Designing an antibody against an archaeal AsnC family protein

The surface that the binder covers is a patch of beta strands and neighbouring loops, with a helix at its edge. It belongs to an AsnC family protein from unclassified Candidatus Bathyarchaeota, and the sequence shown may be just one domain of that protein.

Target sequence: MSERPVKAYILAIVRRGTEHDVAQRIRKFEDVTEVLITYGMWDIAARIETESLGKLDKIITDIRRITEIEQTNTLIGA

The binder is an antibody Fv, made of the variable domains of a heavy chain (HC) and a light chain (LC). Numbering runs sequentially along each chain, and binder residues carry an HC or LC prefix.

Starting design: VH: DVQLQESGPSLVKPSQTLSLTCSVTGDSSSYSLISWIRKFPGNRLEYMGYVHDSGVTFYNPSLKSRISITRDTSKNQYYLDLNSVTTEDTATYYCANRTLKYWGQGTLVTVSA VL: DIVLTQSPATLSVTPGNSVSLSCRASQSINDNLHWYQQKSHESPRLLIKAASQLESGIPSRFSGSGSGTDFTLSINSVETEDFGMYFCQQNVAQLLTFGGGTKLEIK

Predicted structure:
Amino acid sequence: MSERPVKAYILAIVRRGTEHDVAQRIRKFEDVTEVLITYGMWDIAARIETESLGKLDKIITDIRRITEIEQTNTLIGA
Amino acid sequence: DVQLQESGPSLVKPSQTLSLTCSVTGDSSSYSLISWIRKFPGNRLEYMGYVHDSGVTFYNPSLKSRISITRDTSKNQYYLDLNSVTTEDTATYYCANRTLKYWGQGTLVTVSA
Amino acid sequence: DIVLTQSPATLSVTPGNSVSLSCRASQSINDNLHWYQQKSHESPRLLIKAASQLESGIPSRFSGSGSGTDFTLSINSVETEDFGMYFCQQNVAQLLTFGGGTKLEIK
């Protein structure tokens, strides 16, 4: 039985006024399957589906390098 | 930088409504959401909720329907209303920005007959 | 609710010695754990964000480590201005929660 892909969400707070630009930049990452601009505590929610926790860590690290991102929260699927 | 300051009465009688104002000044690029937090005697911190610039709110379920957090965008002011207070609502009340980096100085509210 | 349990409740230390403060989460919160200092009559001051990221303007004797459920705040060579309350805080859930605090006091 094959292993299921690793699924996660990354939530981000971004500098005010950069929400659409950051969302578009996140959409360009490999294995990012959906990006929403949201209201409330978080500005952006992005869904990631990838083949391993190692690849997930790399994707999250690269997303966090976006300078307009002020804070992130990652929710990893069970 | 952002400066936040709480204001309102320091003494409220049981069953009344506690109403506080958070006045925000400074660089608006560092906030789009204001939170309210309180610290009870004995140093326990409780997150009360927030209001976002869009009008979206979140309230701590433990406060049920007693809490309302609102804003006046023309005055850059944010309001906390807590209904039907008891002595257990005695606390220092703070407002803070979204990341809880910038906090007001806090205002002690005592609920006493 | 995500419960954060801090230990010890009180920690007595002689200035110049180093200490570690513990925060344990009731479920995995990855690295979404933040540390605050609060001195008497002051507002909480952010020290460490995302488990290990030192906030700008905070002395380098403060450091944070951990992920998942077990987190540590370390203070290397405690100074007299470091005495006070320390709180951990998580923002994984929309209901933000704080630990019960550790009081750091002079021995």

Every structure and outcome here comes from computation, and none from measurement. Each new design is built on the best design so far and compared with it. At first that is the starting design, which the model cannot place on the target with confidence.

What happens to predicted binding when the binder carries HC Ser28 to Glu and HC Arg98 to Met? Binding probably deteriorates. The mutations add a negative charge to CDR-H1 and take a positive one from CDR-H3. Neither design has a reliable pose, so contacts cannot explain the decline, and the starting design stays.

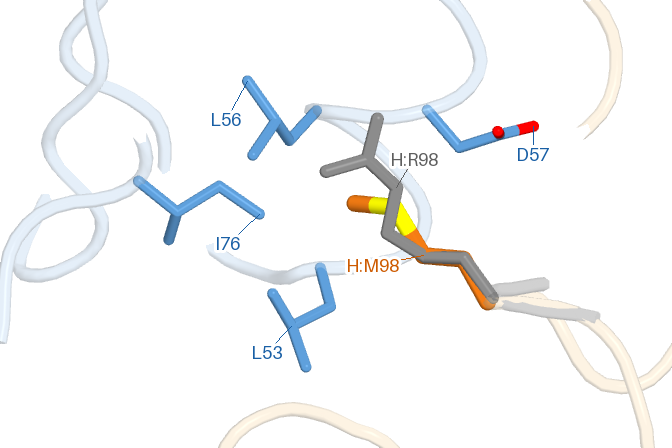
HC Arg98 to Met, with the old binder laid onto the new pose near target Leu53, Leu56, Asp57 and Ile76; in all close-ups the old side chain is gray, the new one orange and target residues blue. In every panel, a dashed line is a polar contact in that particular model; the text counts only contacts that most of the models share.

In the model, do HC Ser35 to Val and LC Asn30 to Glu tighten or loosen the complex? Neither; the modelled complex is about as strong as before. CDR-H1 gains a branched nonpolar side chain and CDR-L1 an acidic one, but the binder's placement remains uncertain. Neither mutation is kept.

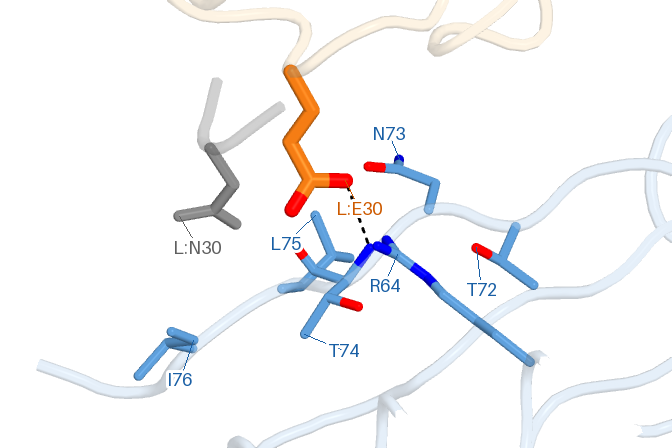
LC Asn30 to Glu, shown with target Arg64 and the stretch from Thr72 to Ile76.

Is the HC Leu33 to Gln variant predicted to bind more tightly than the best design so far? No; predicted binding is weaker. A polar amide replaces a hydrophobic side chain in CDR-H1. This may remove a useful packing surface, though there is no dependable pose to confirm it. HC Leu33 stays.

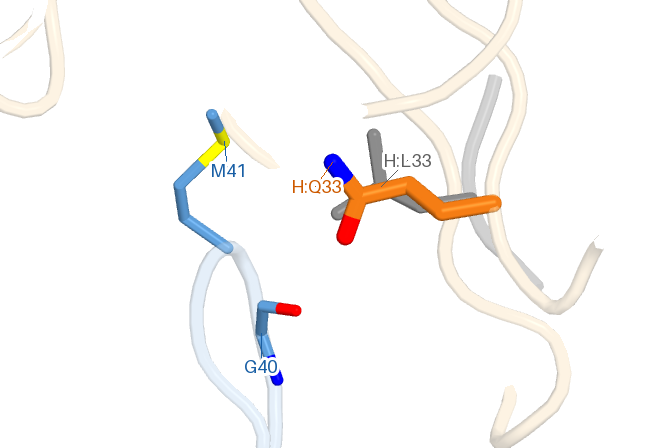
HC Leu33 to Gln, shown with target Gly40 and Met41.

Should we expect the variant with HC Tyr50 to Asp and HC Asp53 to Gln to bind worse? Yes, it is predicted to bind worse than the starting design. CDR-H2 loses an aromatic ring, and its negative charge moves to a new position. With no trustworthy contacts before or after, the cause is unclear. Both mutations are dropped.

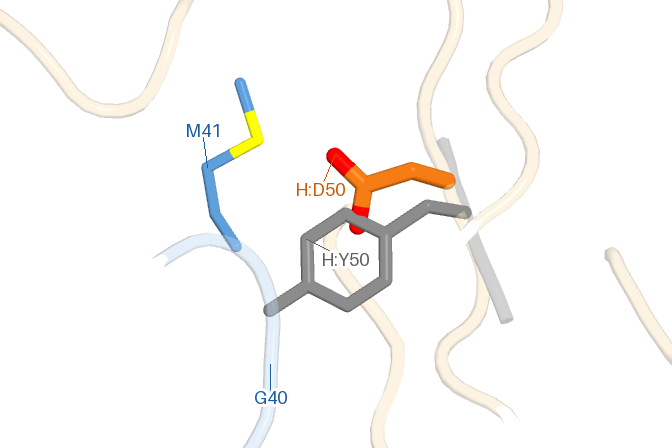
HC Tyr50 to Asp, shown with target Gly40 and Met41.

How would HC Ser29 to Lys, HC Asp53 to Tyr and HC Ser54 to Ile change engagement with the target? They strengthen predicted engagement, and the binder now settles into a confident pose. HC Ile54 in CDR-H2 packs against target Tyr39, while HC Tyr53 beside it and HC Lys29 in CDR-H1 just graze target Arg16. Isoleucine offers an aromatic ring more nonpolar surface than serine does, which may help, but the credit cannot be divided. All three mutations are carried forward.

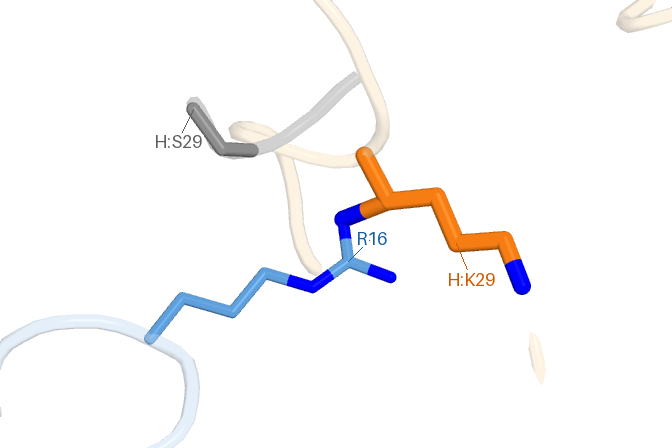
HC Ser29 to Lys, with the old binder laid onto the new pose near target Arg16.

What becomes of predicted binding with HC Lys29 to His and HC Leu33 to Asn? It probably deteriorates, and the pose becomes uncertain again. HC Lys29 has only a glancing contact with target Arg16 to lose, whereas HC Leu33 rests on target Gly40 and Met41. Both amides tried in place of this leucine appear in weaker designs, suggesting a need for hydrophobic packing, although the histidine may contribute here. The mutations are discarded.

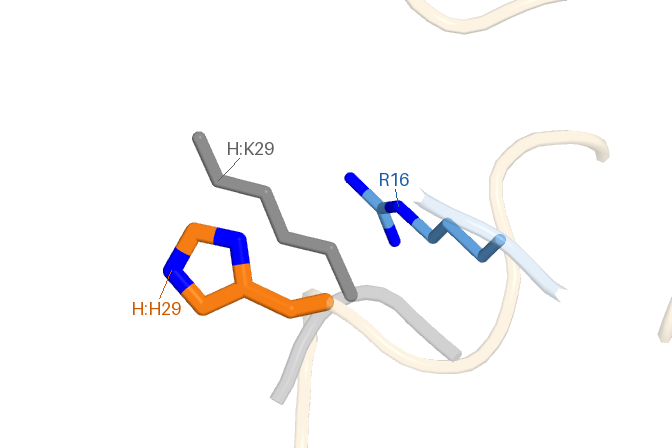
HC Lys29 to His, with the variant laid onto the earlier design's pose near target Arg16.

Does LC Val92 to Phe tighten or loosen the modelled complex? It tightens it greatly. The valine in CDR-L3 only brushes target Trp42 and Asn73. The phenylalanine packs against target Asn73 and Leu75, and its backbone forms a hydrogen bond to that asparagine. Nearby, LC Asn30 and LC Asn32 give up their bonds to target Asn73, and LC Asn32 gains one to the backbone of target Thr72. The larger ring plausibly covers strand surface that valine cannot reach. This becomes the best design so far.

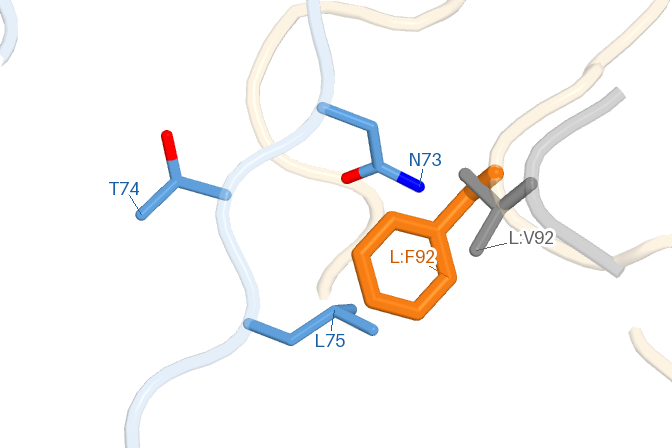
LC Val92 to Phe, shown with target Asn73, Thr74 and Leu75.

Does the variant with HC Tyr31 to Trp, LC Asn30 to Asp and LC His34 to Leu bind more tightly in the model? No; predicted binding is far weaker, and no reliable pose remains. Beforehand, the backbone of HC Tyr31 hydrogen-bonds to target Arg16, LC Asn30 bonds to the backbone of target Thr74, and LC His34 lightly touches target Gln71. Tryptophan may crowd its loop, and aspartate lacks the amide that lets asparagine donate a hydrogen bond. Any of the mutations could be responsible, and none is kept.

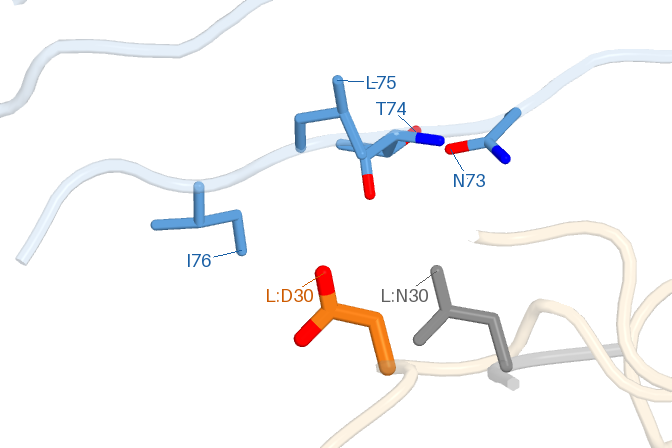
LC Asn30 to Asp, shown with target Asn73, Thr74, Leu75 and Ile76.

Should the LC Asn91 to Leu variant be expected to bind worse than the best design so far? Yes, predicted binding is worse. The asparagine in CDR-L3 packs on target Trp42 and hydrogen-bonds to target Gln71, while leucine only skims these residues and target Ile13 and Met41. LC Phe92 loses its backbone bond, LC Asn32 its bond to target Thr72, and HC Leu33 its packing on target Met41, although LC Asn30 and LC Asn32 regain bonds to target Asn73. In these surroundings, leucine seems to give up a polar contact without packing firmly in return. It is not adopted.

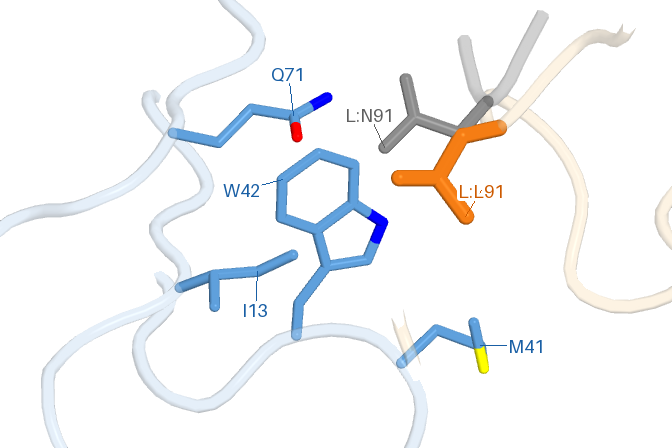
LC Asn91 to Leu, shown with target Ile13, Met41, Trp42 and Gln71.

How would LC Asn32 to Gln change engagement with the target? It weakens predicted engagement. Either amide at this CDR-L1 position bonds to the backbone of target Thr72 and packs on target Asn73. However, LC Phe92 loses its backbone bond to target Asn73, as LC Asn30 gains a bond to that residue. The extra length may disturb the neighbours while gaining no new partner in this setting. LC Asn32 stays.

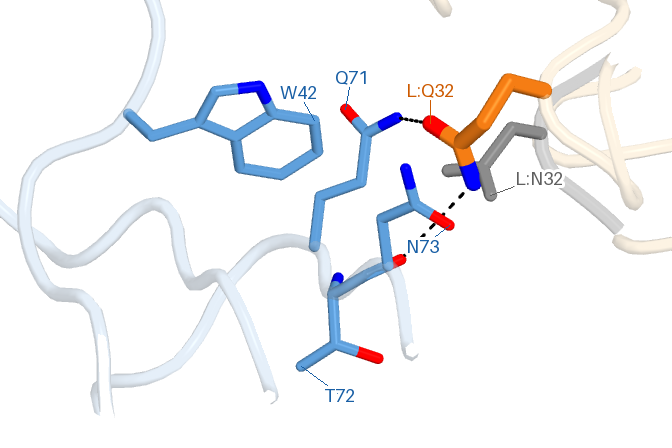
LC Asn32 to Gln, shown with target Trp42, Gln71, Thr72 and Asn73.

What happens to predicted binding when the binder carries HC His52 to Glu? It probably deteriorates sharply, and the model can no longer place the binder confidently. The histidine in CDR-H2 lies against target Tyr39 and Gly40. A flat ring suits that uncharged surface, whereas glutamate would probably shed water there without finding a compensating charge. HC His52 is retained.

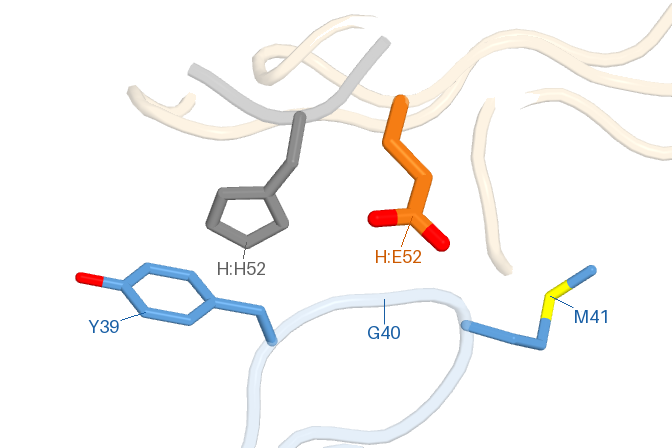
HC His52 to Glu, shown with target Tyr39, Gly40 and Met41.

In the model, do HC Phe58 to Gly and LC Ala93 to Phe tighten or loosen the complex? They tighten it. Neither original residue has a lasting contact with the target, and neither does HC Gly58 in CDR-H2. LC Phe93 in CDR-L3, however, packs on target Leu11 and Leu75, and its backbone bonds to target Trp42. LC Asn30 and LC Asn32 bond to target Asn73 again, while LC Asn32 lets go of target Thr72 and HC Leu33 of target Met41. Covering the leucines with a ring is the likelier source of the gain, though that mutation is not tested alone. Both are carried forward.

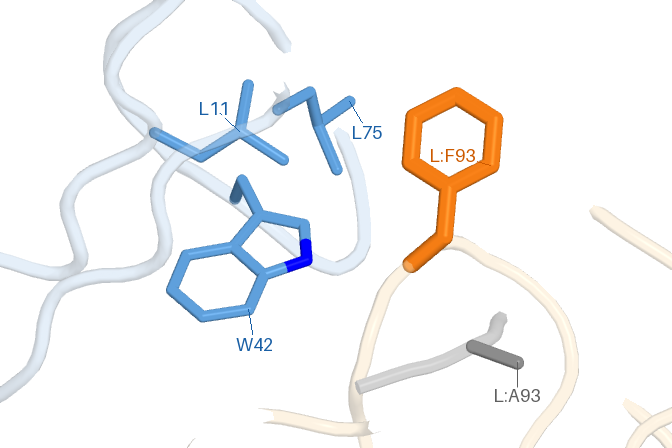
LC Ala93 to Phe, shown with target Leu11, Trp42 and Leu75.

Is the variant combining LC Asn32 to Gln and LC Asn91 to Leu predicted to bind more tightly than the best design so far? Yes, it binds more tightly in the model. LC Gln32 keeps the asparagine's packing on target Asn73 and its bond to target Gln71, and trades a bond to target Asn73 for one to the Thr72 backbone. LC Leu91 gives up the bond to target Gln71 but packs on target Met41 and Trp42. Framework residue HC Tyr47 also comes to rest on target Met41.

Each mutation alone lowered predicted binding earlier. Perhaps glutamine now satisfies target Gln71 and frees leucine to pack, but the binder has also acquired LC Phe93 and HC Gly58, so the new background may matter as much as the pairing. Both mutations are kept.

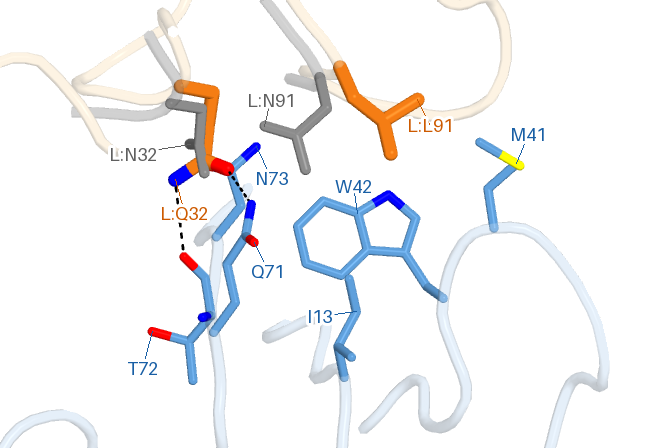
LC Asn32 to Gln and LC Asn91 to Leu, shown with target Ile13, Met41, Trp42, Gln71, Thr72 and Asn73.

Should we expect the variant with HC Val56 to Tyr and LC His34 to Phe to bind worse? No, its predicted binding is about the same. HC Tyr56 in CDR-H2 packs on target Tyr39 and LC Phe34 in CDR-L1 on target Gln71, where the old side chains make only faint contact. The contacts do not explain why this added packing brings no gain. Neither mutation is kept.

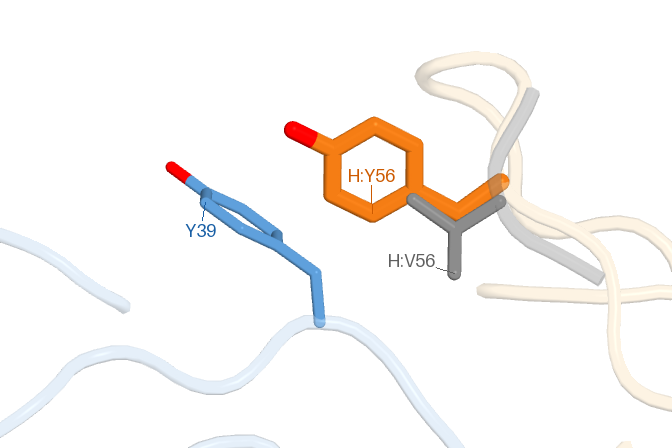
HC Val56 to Tyr, shown with target Tyr39.

How would HC Val56 to Ile change engagement with the target? It leaves predicted engagement essentially unchanged. Like valine, the slightly larger isoleucine only grazes target Tyr39, suggesting a tolerant position at the rim of the interface. HC Val56 stays.

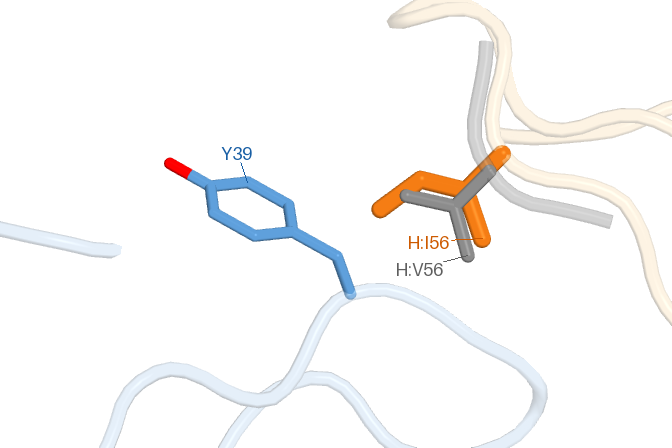
HC Val56 to Ile, shown with target Tyr39.

The best design overall has a confidently modelled interface and is predicted to bind far better than the start. It carries HC Lys29, Tyr53, Ile54 and Gly58, together with LC Gln32, Leu91, Phe92 and Phe93.

Final design: VH: DVQLQESGPSLVKPSQTLSLTCSVTGDSKSYSLISWIRKFPGNRLEYMGYVHYIGVTGYNPSLKSRISITRDTSKNQYYLDLNSVTTEDTATYYCANRTLKYWGQGTLVTVSA VL: DIVLTQSPATLSVTPGNSVSLSCRASQSINDQLHWYQQKSHESPRLLIKAASQLESGIPSRFSGSGSGTDFTLSINSVETEDFGMYFCQQLFFQLLTFGGGTKLEIK

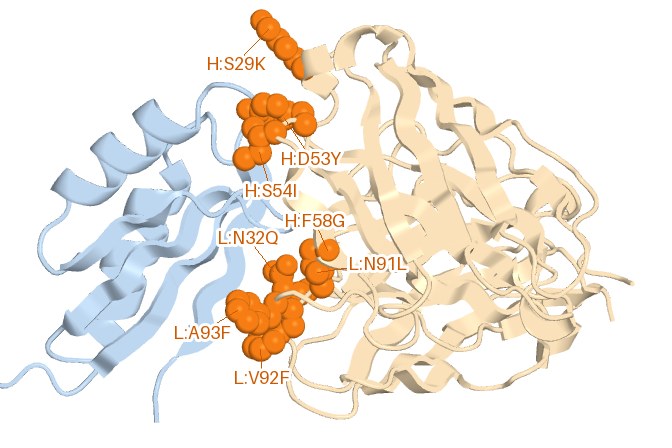
The whole final complex, with the target in pale blue, the binder in pale orange and side chains that differ from the start as orange spheres.

The predictions favor large hydrophobic side chains in CDR-L3, with LC Phe92 on target Asn73 and Leu75 and LC Phe93 on target Leu11 and Leu75. Beside them, the neutral amides LC Asn30 and LC Gln32 hydrogen-bond along the target strand from Gln71 to Thr74. LC Leu91 covers target Met41 and Trp42, but it and LC Gln32 are favored only as a pair, in the design that already has LC Phe93 and HC Gly58.

On the target loop from Tyr39 to Met41, the predictions favor rings and nonpolar side chains: HC Leu33, Tyr47, Tyr50, His52 and Ile54. HC Arg98 packs on target Ile13 and Met41, bonds to the Gly40 backbone and forms a salt bridge with target Asp43, which argues for a long, positive side chain. Target Arg16 is held by HC Tyr53 and the backbones of HC Ser28 and HC Tyr31. HC Lys29 lies near the like-charged target Arg15, so it should not be assumed to help.

The predictions argue against glutamate in place of HC His52 and polar amides in place of HC Leu33, and they show no benefit from enlarging HC Val56. Acidic replacements for HC Tyr50 or LC Asn30 also deserve caution, though they are only tried alongside other mutations.